Refining a minibinder against protein-L-isoaspartate O-methyltransferase

The binder covered a surface near the C-terminus of protein-L-isoaspartate O-methyltransferase from Vibrio cholerae serotype O1, made up of two strands, the short turn joining them and part of a nearby helix. The 76-residue minibinder began with its first strand paired along the edge of this hairpin and its first helix resting alongside. All structures and binding outcomes here were computed, and none was measured in the lab.

Target sequence: MANPKADRLIQFLTEQGITSPQVLAAIHALPREFFVAPAMMHQAYDNNALPIGQGQTISQPYIVAKMTELLALTPETKVLEIGTGSGYQTAVLAKLVNHVFTVERIKTLQWDAKRRLKQLDIYNVSTKHGDGWQGWPARGPFDAILVTAAAAKVPQSLLDQLAEGGRMVIPVGEDEQYLYKIVRQGGQFISERVEAVRFVPLVAGDLA

Starting binder: QPPRPREIRVYNERGEDQGLKLRIRPGAGVDDDALDRFLAAFNAFRAASGAPPVELTVSSLDELRRYRDEFVAANQ

Backbone model:
């Protein structure tokens, strides 16, 4: 029953400054090894980004925790994720909000993520195969937007889909990338540079 | 690893930089309410003046409040 690797990960995240009990509990409850390639399962609870195929990665647990914490989620928060990837970040969000909207550019990743979520009895997720640069306007605006791939600049279409008072967490840059928290407030976007990061690029279009 | 400053910028809805670069040192004690009051004063000052970009580093809540008060006074 006990998972010592998960326990050690939670201790590590706490030591790194993650304070939200809800975020820590969601990460503790989810079997991260289920979201990694079989060859990498022994490293699932290390604080590393791991390959998931198609040139994509599952983010470090710390980055997942930090980005989730910055969104200040409540169950009523309408959240959009750009880059479903393995489905791990999606599953964390799904533990914290009533419903998650997520967009994946790569069809095979979308299908695999949907299968994993279903196998874990996670049903409060709507997935779309589509261009991450476009977001999901038909379901917008969103109270929270989380982008899990680095953009050269913040996509205007995602800013447009952010509700008043809403928060976006997004890596920005090419050679040097920083995580930004952006709040839409009173006709403006208040941007805070959070920390240096390394993500795969946000690629326009979709891949069948 | 040492704590790092918070770095704040403001953009309009078209993504245009509004000319503020604010650094808040660790331990300054600046909460969100204090930041919101500072930003309101900055926005009013900039709307009235067209002044060049402002770059500030604050080490305390008192220092942030002093800059806020300067913006208010300059806007009078």
């Amino acid at each position: 029953m006990a998972n010592p690797k998960a326990d050690r990960l939670i201790q590590f995240l706490t030591e790194q400054g993650i304070t939200s009990p809800q975020v820590l509990a969601a990460i503790h409850a989810l079997p991260r090894e289920f979201f990694v390639a079989p060859a990498m399962m022994h490293q699932a609870y290390d604080n590393n980004a791991l390959p998931i195929g198609q040139g994509q990665t599952i983010s470090q647990p710390y980055i997942v925790a930090k980005m989730t914490e910055l969104l200040a989620l409540t169950p009523e928060t309408k959240v959009l994720e750009i880059g479903t990837g393995s489905g791990y970040q999606t599953a964390v969000l799904a533990k914290l909000v009533n419903h998650v909207f997520t967009v994946e550019r790569i069809k095979t990743l979308q299908w695999d993520a949907k299968r994993r979520l279903k196998q874990l009895d996670i049903y409060n997720v709507s997935t779309k195969h589509g261009d991450g640069w476009q977001g999901w306007p038909a379901r917008g605006p969103f109270d929270a937007i989380l982008v899990t791939a680095a953009a050269a600049k913040v996509p205007q279409s995602l800013l447009d889909q952010l509700a008043e008072g809403g928060r976006m967490v997004i890596p920005v840059g090419e050679d040097e990338q920083y995580l930004y928290k952006i709040v839409r407030q009173g006709g403006q976007f208040i941007s805070e540079r959070v920390e240096a990061v390394r993500f795969v690029p946000l690629v326009a279009g979709d891949l069948a | 690893q040492p704590p790092r400053p918070r770095e704040i910028r403001v953009y309009n809805e078209r993504g245009e930089d509004q000319g503020l670069k604010l650094r808040i040192r660790p331990g300054a004690g600046v909460d969100d309410d204090a930041l919101d009051r500072f930003l309101a004063a900055f926005n009013a000052f900039r709307a009235a003046s067209g002044a060049p970009p402002v770059e500030l580093t604050v080490s305390s809540l008192d220092e942030l409040r002093r800059y806020r008060d300067e913006f208010v006074a300059a806007n009078q």

Each round altered the current lead, the best design up to that point. Changes always refer to binder residues.

Round 1. The changes E7→Y/I8→N/V10→Q all fell in the binder's first strand. E7 had held target R193 through a backbone hydrogen bond, packing and a salt bridge, while I8 lay against target E192 and V10 against target Q188. With these swapped in, the binder was predicted to be far weaker, and it could not be placed reliably on the target. Losing a charge pair and two strand-favoring side chains may have undermined the strand pairing.

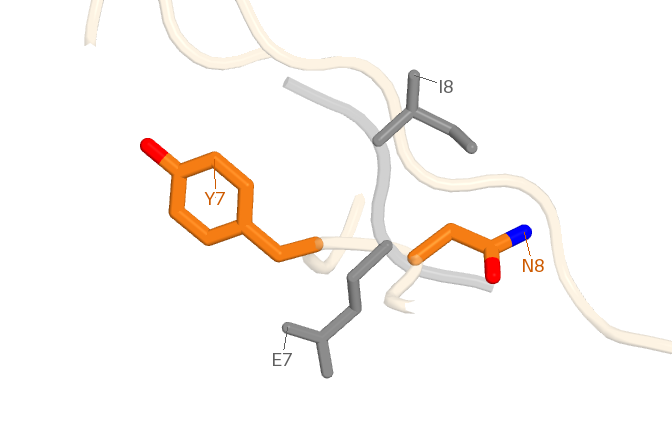
Binder changes E7→Y/I8→N, with old side chains in gray, new ones in orange and target residues, wherever drawn, in blue. Each close-up shows one of several predicted models, with close polar atoms joined by dashes; the text goes by what most predictions agree on, which may be fewer bonds.

Round 2. R4→H/N12→W altered the loops at either end of that strand. R4 had rested on target E195, and N12 had only grazed target G187, Q188 and F189. This version fell far short of the current lead in predicted binding. No trustworthy pose emerged, so contacts could not explain the result, although tryptophan may have been too bulky beside the target's turn.

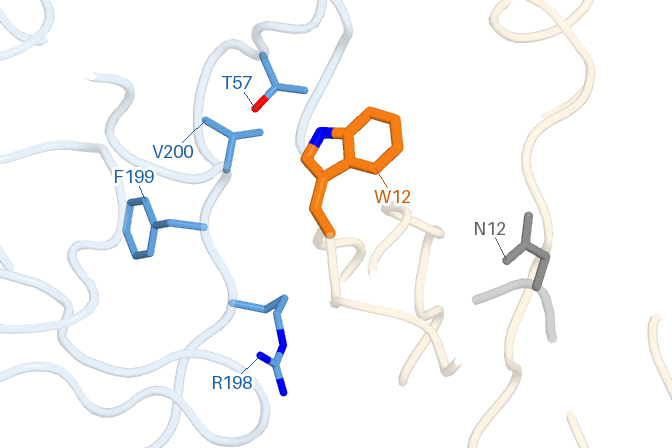
Binder change N12→W, with target T57, R198, F199 and V200.

Round 3. E7→N/R14→H replaced the strand glutamate paired with target R193 and a loop arginine that brushed target Q156. Against the target, this form was predicted to perform far worse than the current lead, and its placement was uncertain. Both variants lacking E7 had now fared badly, suggesting that its salt bridge mattered, though neither had changed E7 alone.

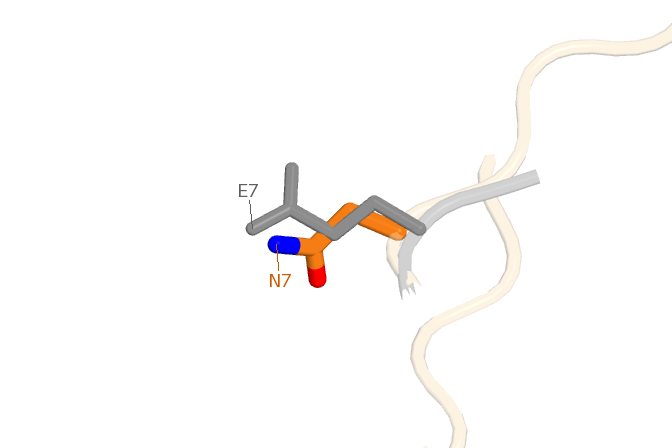
Binder change E7→N.

Round 4. R4→T/E13→T changed two loop residues. R4 had touched target E195, while E13 had made a backbone hydrogen bond to target Q156, formed a salt bridge with target R184 and leaned on target G187 and F189. When binding was modelled, the pair probably hurt it, and the starting design remained the lead. T4 had no stable partner, and T13 kept target Q156 and G187 but lost R184 and F189. A short, neutral threonine presumably could not replace glutamate's reach and charge.

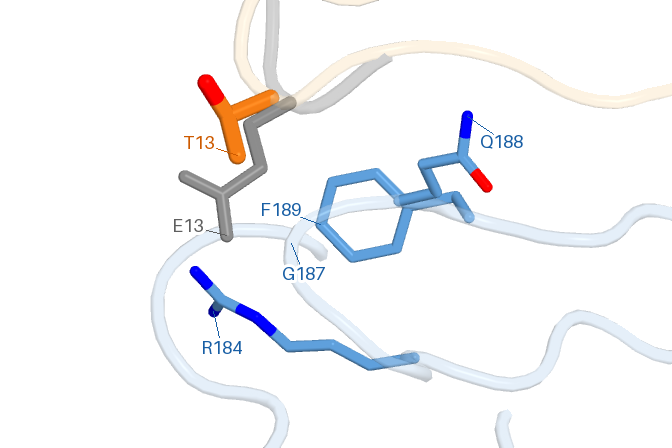
Binder change E13→T, with target R184, G187, Q188 and F189.

Round 5. R9→T/D36→Y/A44→R spanned the first strand and first helix. R9 had shared a backbone hydrogen bond with target S191, D36 had scarcely reached target Q185, and A44 had made no lasting contact. Carrying these changes, the binder was greatly improved in predicted binding and became the current lead. T9 kept the backbone bond, Y36 settled against target Q185 and I190, and R44 had no steady partner. Binder G15 also gained a backbone hydrogen bond to target Q156, while E13 left target F189. The aromatic ring plausibly buried more surface and threonine may have steadied the strand, but their contributions were not separated.

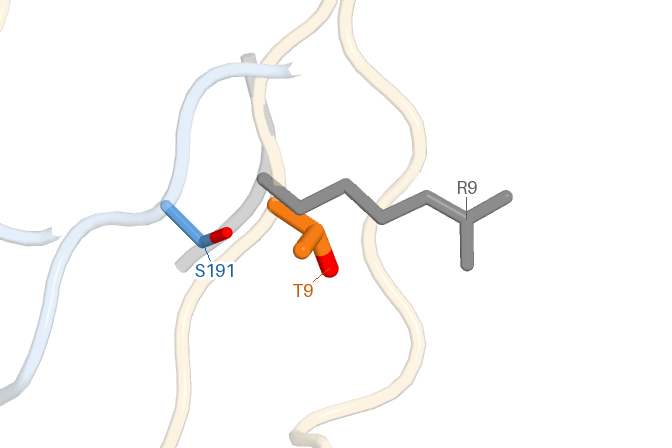
Binder change R9→T, with target S191.

Round 6. T9→Y/Y11→W/G15→S enlarged three residues whose backbones had bonded to target S191, F189 and Q156, respectively. Y11 had also lain against target S191. With these swaps, the binder ended up far weaker in the prediction and had no dependable pose. Larger rings may have crowded the paired strand, or the loop may have needed glycine's flexibility.

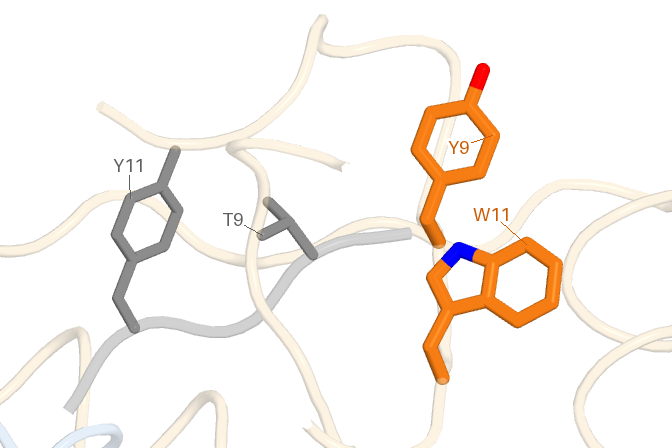
Binder changes T9→Y/Y11→W.

Round 7. T9→R/Y36→D restored two starting residues while keeping R44. T9 had bonded to the backbone of target S191, and Y36 had covered target Q185 and I190. This binder underperformed the current lead by a wide margin in computed binding. R9 kept the backbone bond, but D36 hardly reached target Q185. Binder G15 lost its bond to target Q156, although E13 regained target F189. The gain in round 5 therefore seemed to depend on T9, Y36 or both, with the contacts pointing toward Y36.

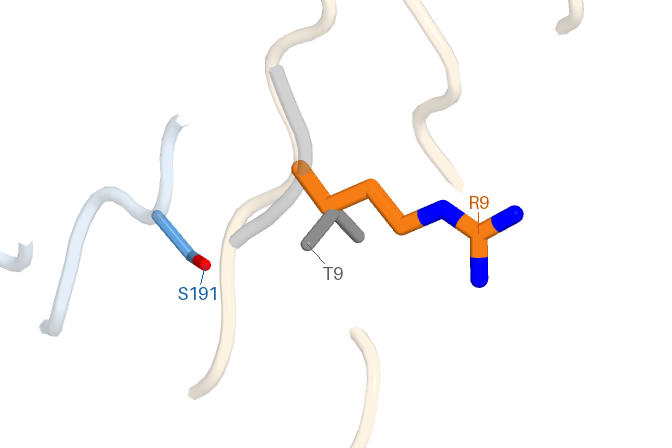
Binder change T9→R, with target S191.

Round 8. E13→L/D62→A removed two negative charges. In the current lead, E13 had bonded through its backbone to target Q156 and touched target G187, while D62 in the second helix had no regular partner. Evaluation of the modelled complex suggested that the changes probably hurt binding, and they were dropped. L13 kept both contacts and added target F189, A62 made none, and binder G15 lost its bond to target Q156. Together with round 4, this hinted that an acidic residue suited the position near target R184.

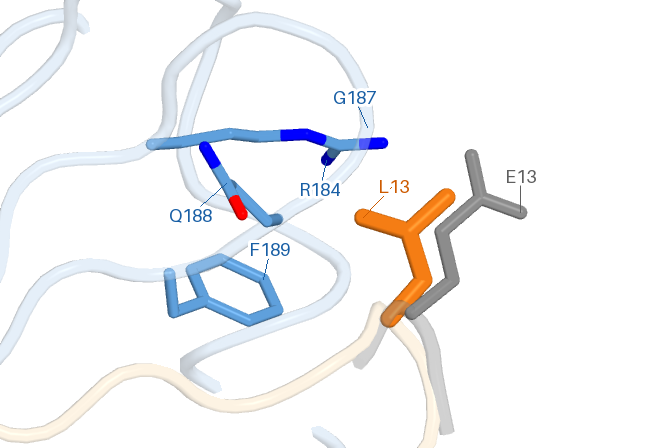
Binder change E13→L, with target R184, G187, Q188 and F189.

Round 9. D33→A/N43→A put two alanines in the first helix. D33 had made no stable target contact, and N43 by now only skimmed target Q188. Carrying both, the binder was improved in predicted binding and took over as the current lead. Neither alanine added a contact, but Y36 gained a hydrogen bond to target K181 and contact with target V183, and binder A40 met target Q185. Binder G15 lost its bond to target Q156. Alanine favors helices, so a steadier or better seated helix was a plausible cause.

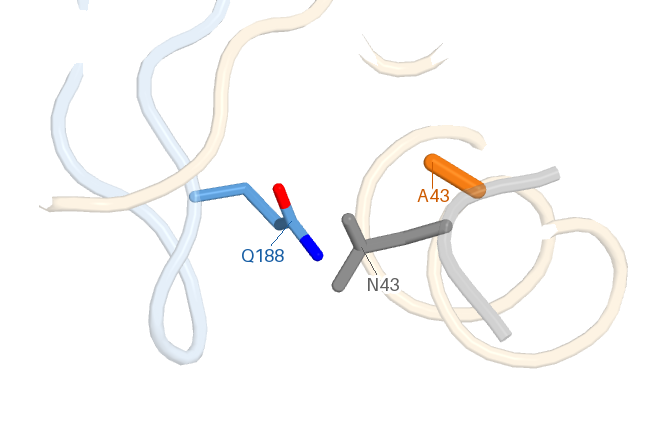
Binder change N43→A, with target Q188.

Round 10. V10→R/Y11→I altered neighbors in the first strand. V10 had nestled against target Q188 and I190, and Y11 had bonded to the backbone of target F189 and touched target S191. Against the target, this form was predicted to do far worse than the current lead. The local contacts survived, with R10 adding a hydrogen bond to target Q188 and I11 packing against target I182 and F189. However, E13 lost target R184 and G187, and Y36 lost its bond to target K181. The new side chains may have fitted only at the expense of the surrounding interface.

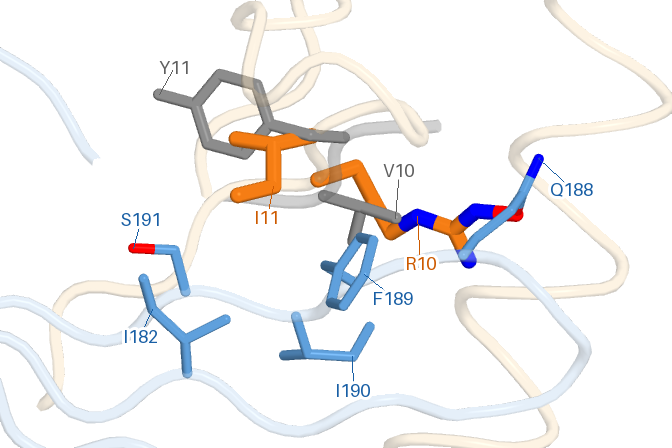
Binder changes V10→R/Y11→I, with target I182, Q188, F189, I190 and S191.

Round 11. L39→V/R44→H lay in the first helix. L39 had pressed on target I190, and R44 had come to touch target Q188 and bond to the backbone of target G186. With these swapped in, the binder was expected to bind much like the current lead, which was retained. V39 still reached target I190, whereas H44 only brushed target Q188. A smaller hydrophobic residue apparently sufficed, and the arginine's bond seemed dispensable.

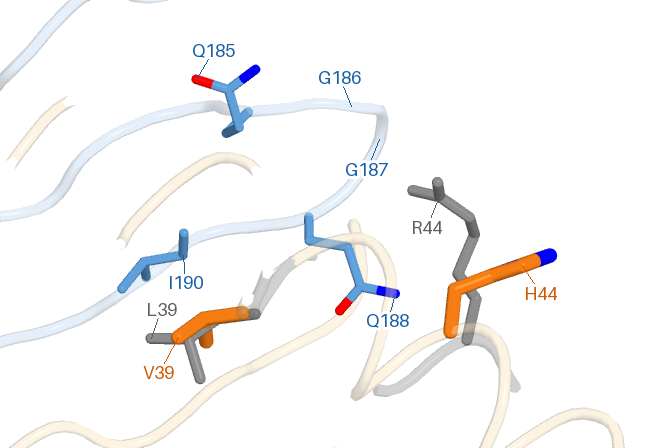
Binder changes L39→V/R44→H, with target Q185, G186, G187, Q188 and I190.

Round 12. R4→E/R37→Q replaced a loop arginine sitting near the like charge of target R193 and a helix arginine that grazed target Q185. This version roughly matched the current lead in predicted binding and was not kept. E4 found no stable partner, Q37 stayed marginal, and Y36 lost its bond to target K181. Removing the apparent repulsion brought no net gain, perhaps because the chain end was mobile.

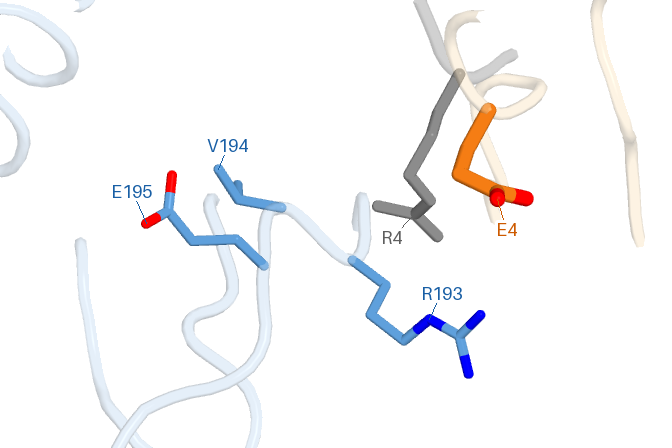
Binder change R4→E, with target R193, V194 and E195.

Round 13. A43→K/E70→R added positive charge to both helices. A43 had lightly touched target Q188, and E70 had no steady contact. Against the target, this form was computed to perform on a par with the current lead, which stayed in place. K43 bonded to the backbone of target G186 and lay against target Q188, but E13 lost its salt bridge and Y36 lost target K181 and V183. The gains and losses may have cancelled out.

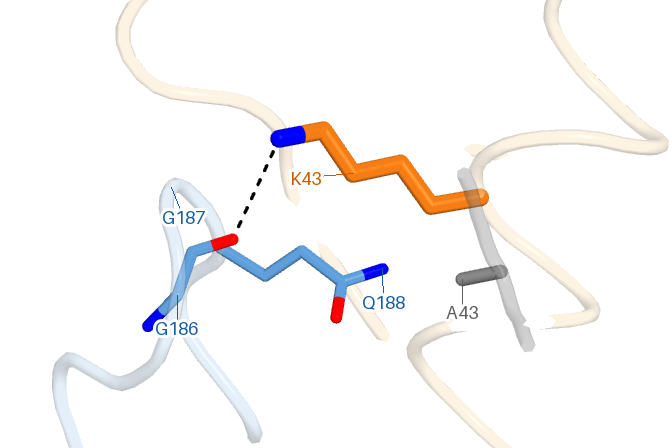
Binder change A43→K, with target G186, G187 and Q188.

Round 14. R4→P/F38→L exchanged the loop arginine near target R193 and a first-helix phenylalanine with no consistent target contact. When binding was modelled, the pair neither helped nor hurt, and it was not carried forward. Neither new residue engaged the target, suggesting that both positions were peripheral to this lead's interface.

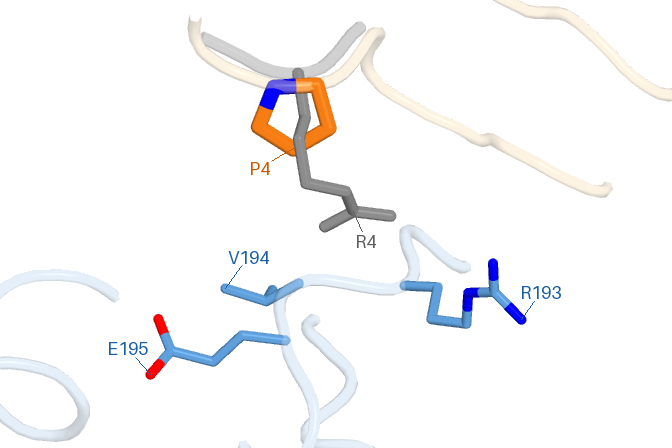
Binder change R4→P, with target R193, V194 and E195.

Round 15. Y11→F/V72→R removed a hydroxyl from the strand and added a charge to the second helix. Y11 had bonded to the backbone of target F189 and rested on target S191, while V72 had no lasting contact. Carrying these changes, the binder was improved in predicted binding and became the current lead. F11 kept the old contacts and also packed against target L159 and F189, and binder Q18 reached target Q188. Phenylalanine probably suited this nonpolar patch better, although an indirect effect of R72, which had no steady target partner, could not be excluded.

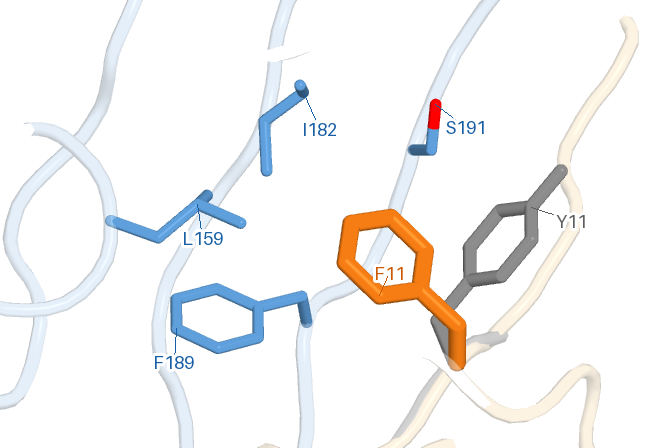
Binder change Y11→F, with target L159, I182, F189 and S191.

The best design came from round 15 and carried R9→T/Y11→F/D33→A/D36→Y/N43→A/A44→R/V72→R. It was predicted to bind far better than the starting binder, with a confidently modelled interface.

Final binder: QPPRPREITVFNERGEDQGLKLRIRPGAGVDDAALYRFLAAFARFRAASGAPPVELTVSSLDELRRYRDEFRAANQ

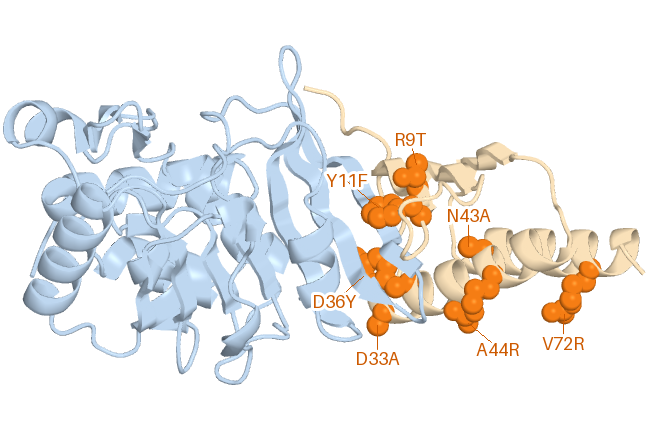
The final complex, with the target in pale blue, the binder in pale orange and side chains that differ from the start as orange spheres.

The predictions favored a binder strand whose positions 7, 9 and 11 paired with the backbone of target R193, S191 and F189. Along it, the best design placed R6 and E7 opposite the complementary charges of target E192 and R193, β-branched residues at 8, 9 and 10, and phenylalanine at 11 against target L159 and F189. In the following loop, glutamate at 13 was probably preferred, within reach of target R184. On the helix, the favored combination was tyrosine at 36 across target K181, V183, Q185 and I190, an aliphatic residue at 39 against target I190, and alanines at 33 and 43. Binder positions 4, 37, 38 and 44 tolerated substitution in the later lead.

The predictions argued against sets of changes that removed the charge at binder position 7, put polar or charged residues at 8 or 10, brought tryptophan to 11 or 12, or returned aspartate to 36. They also gave no advantage to new contacts won at the expense of those made by E13 and Y36.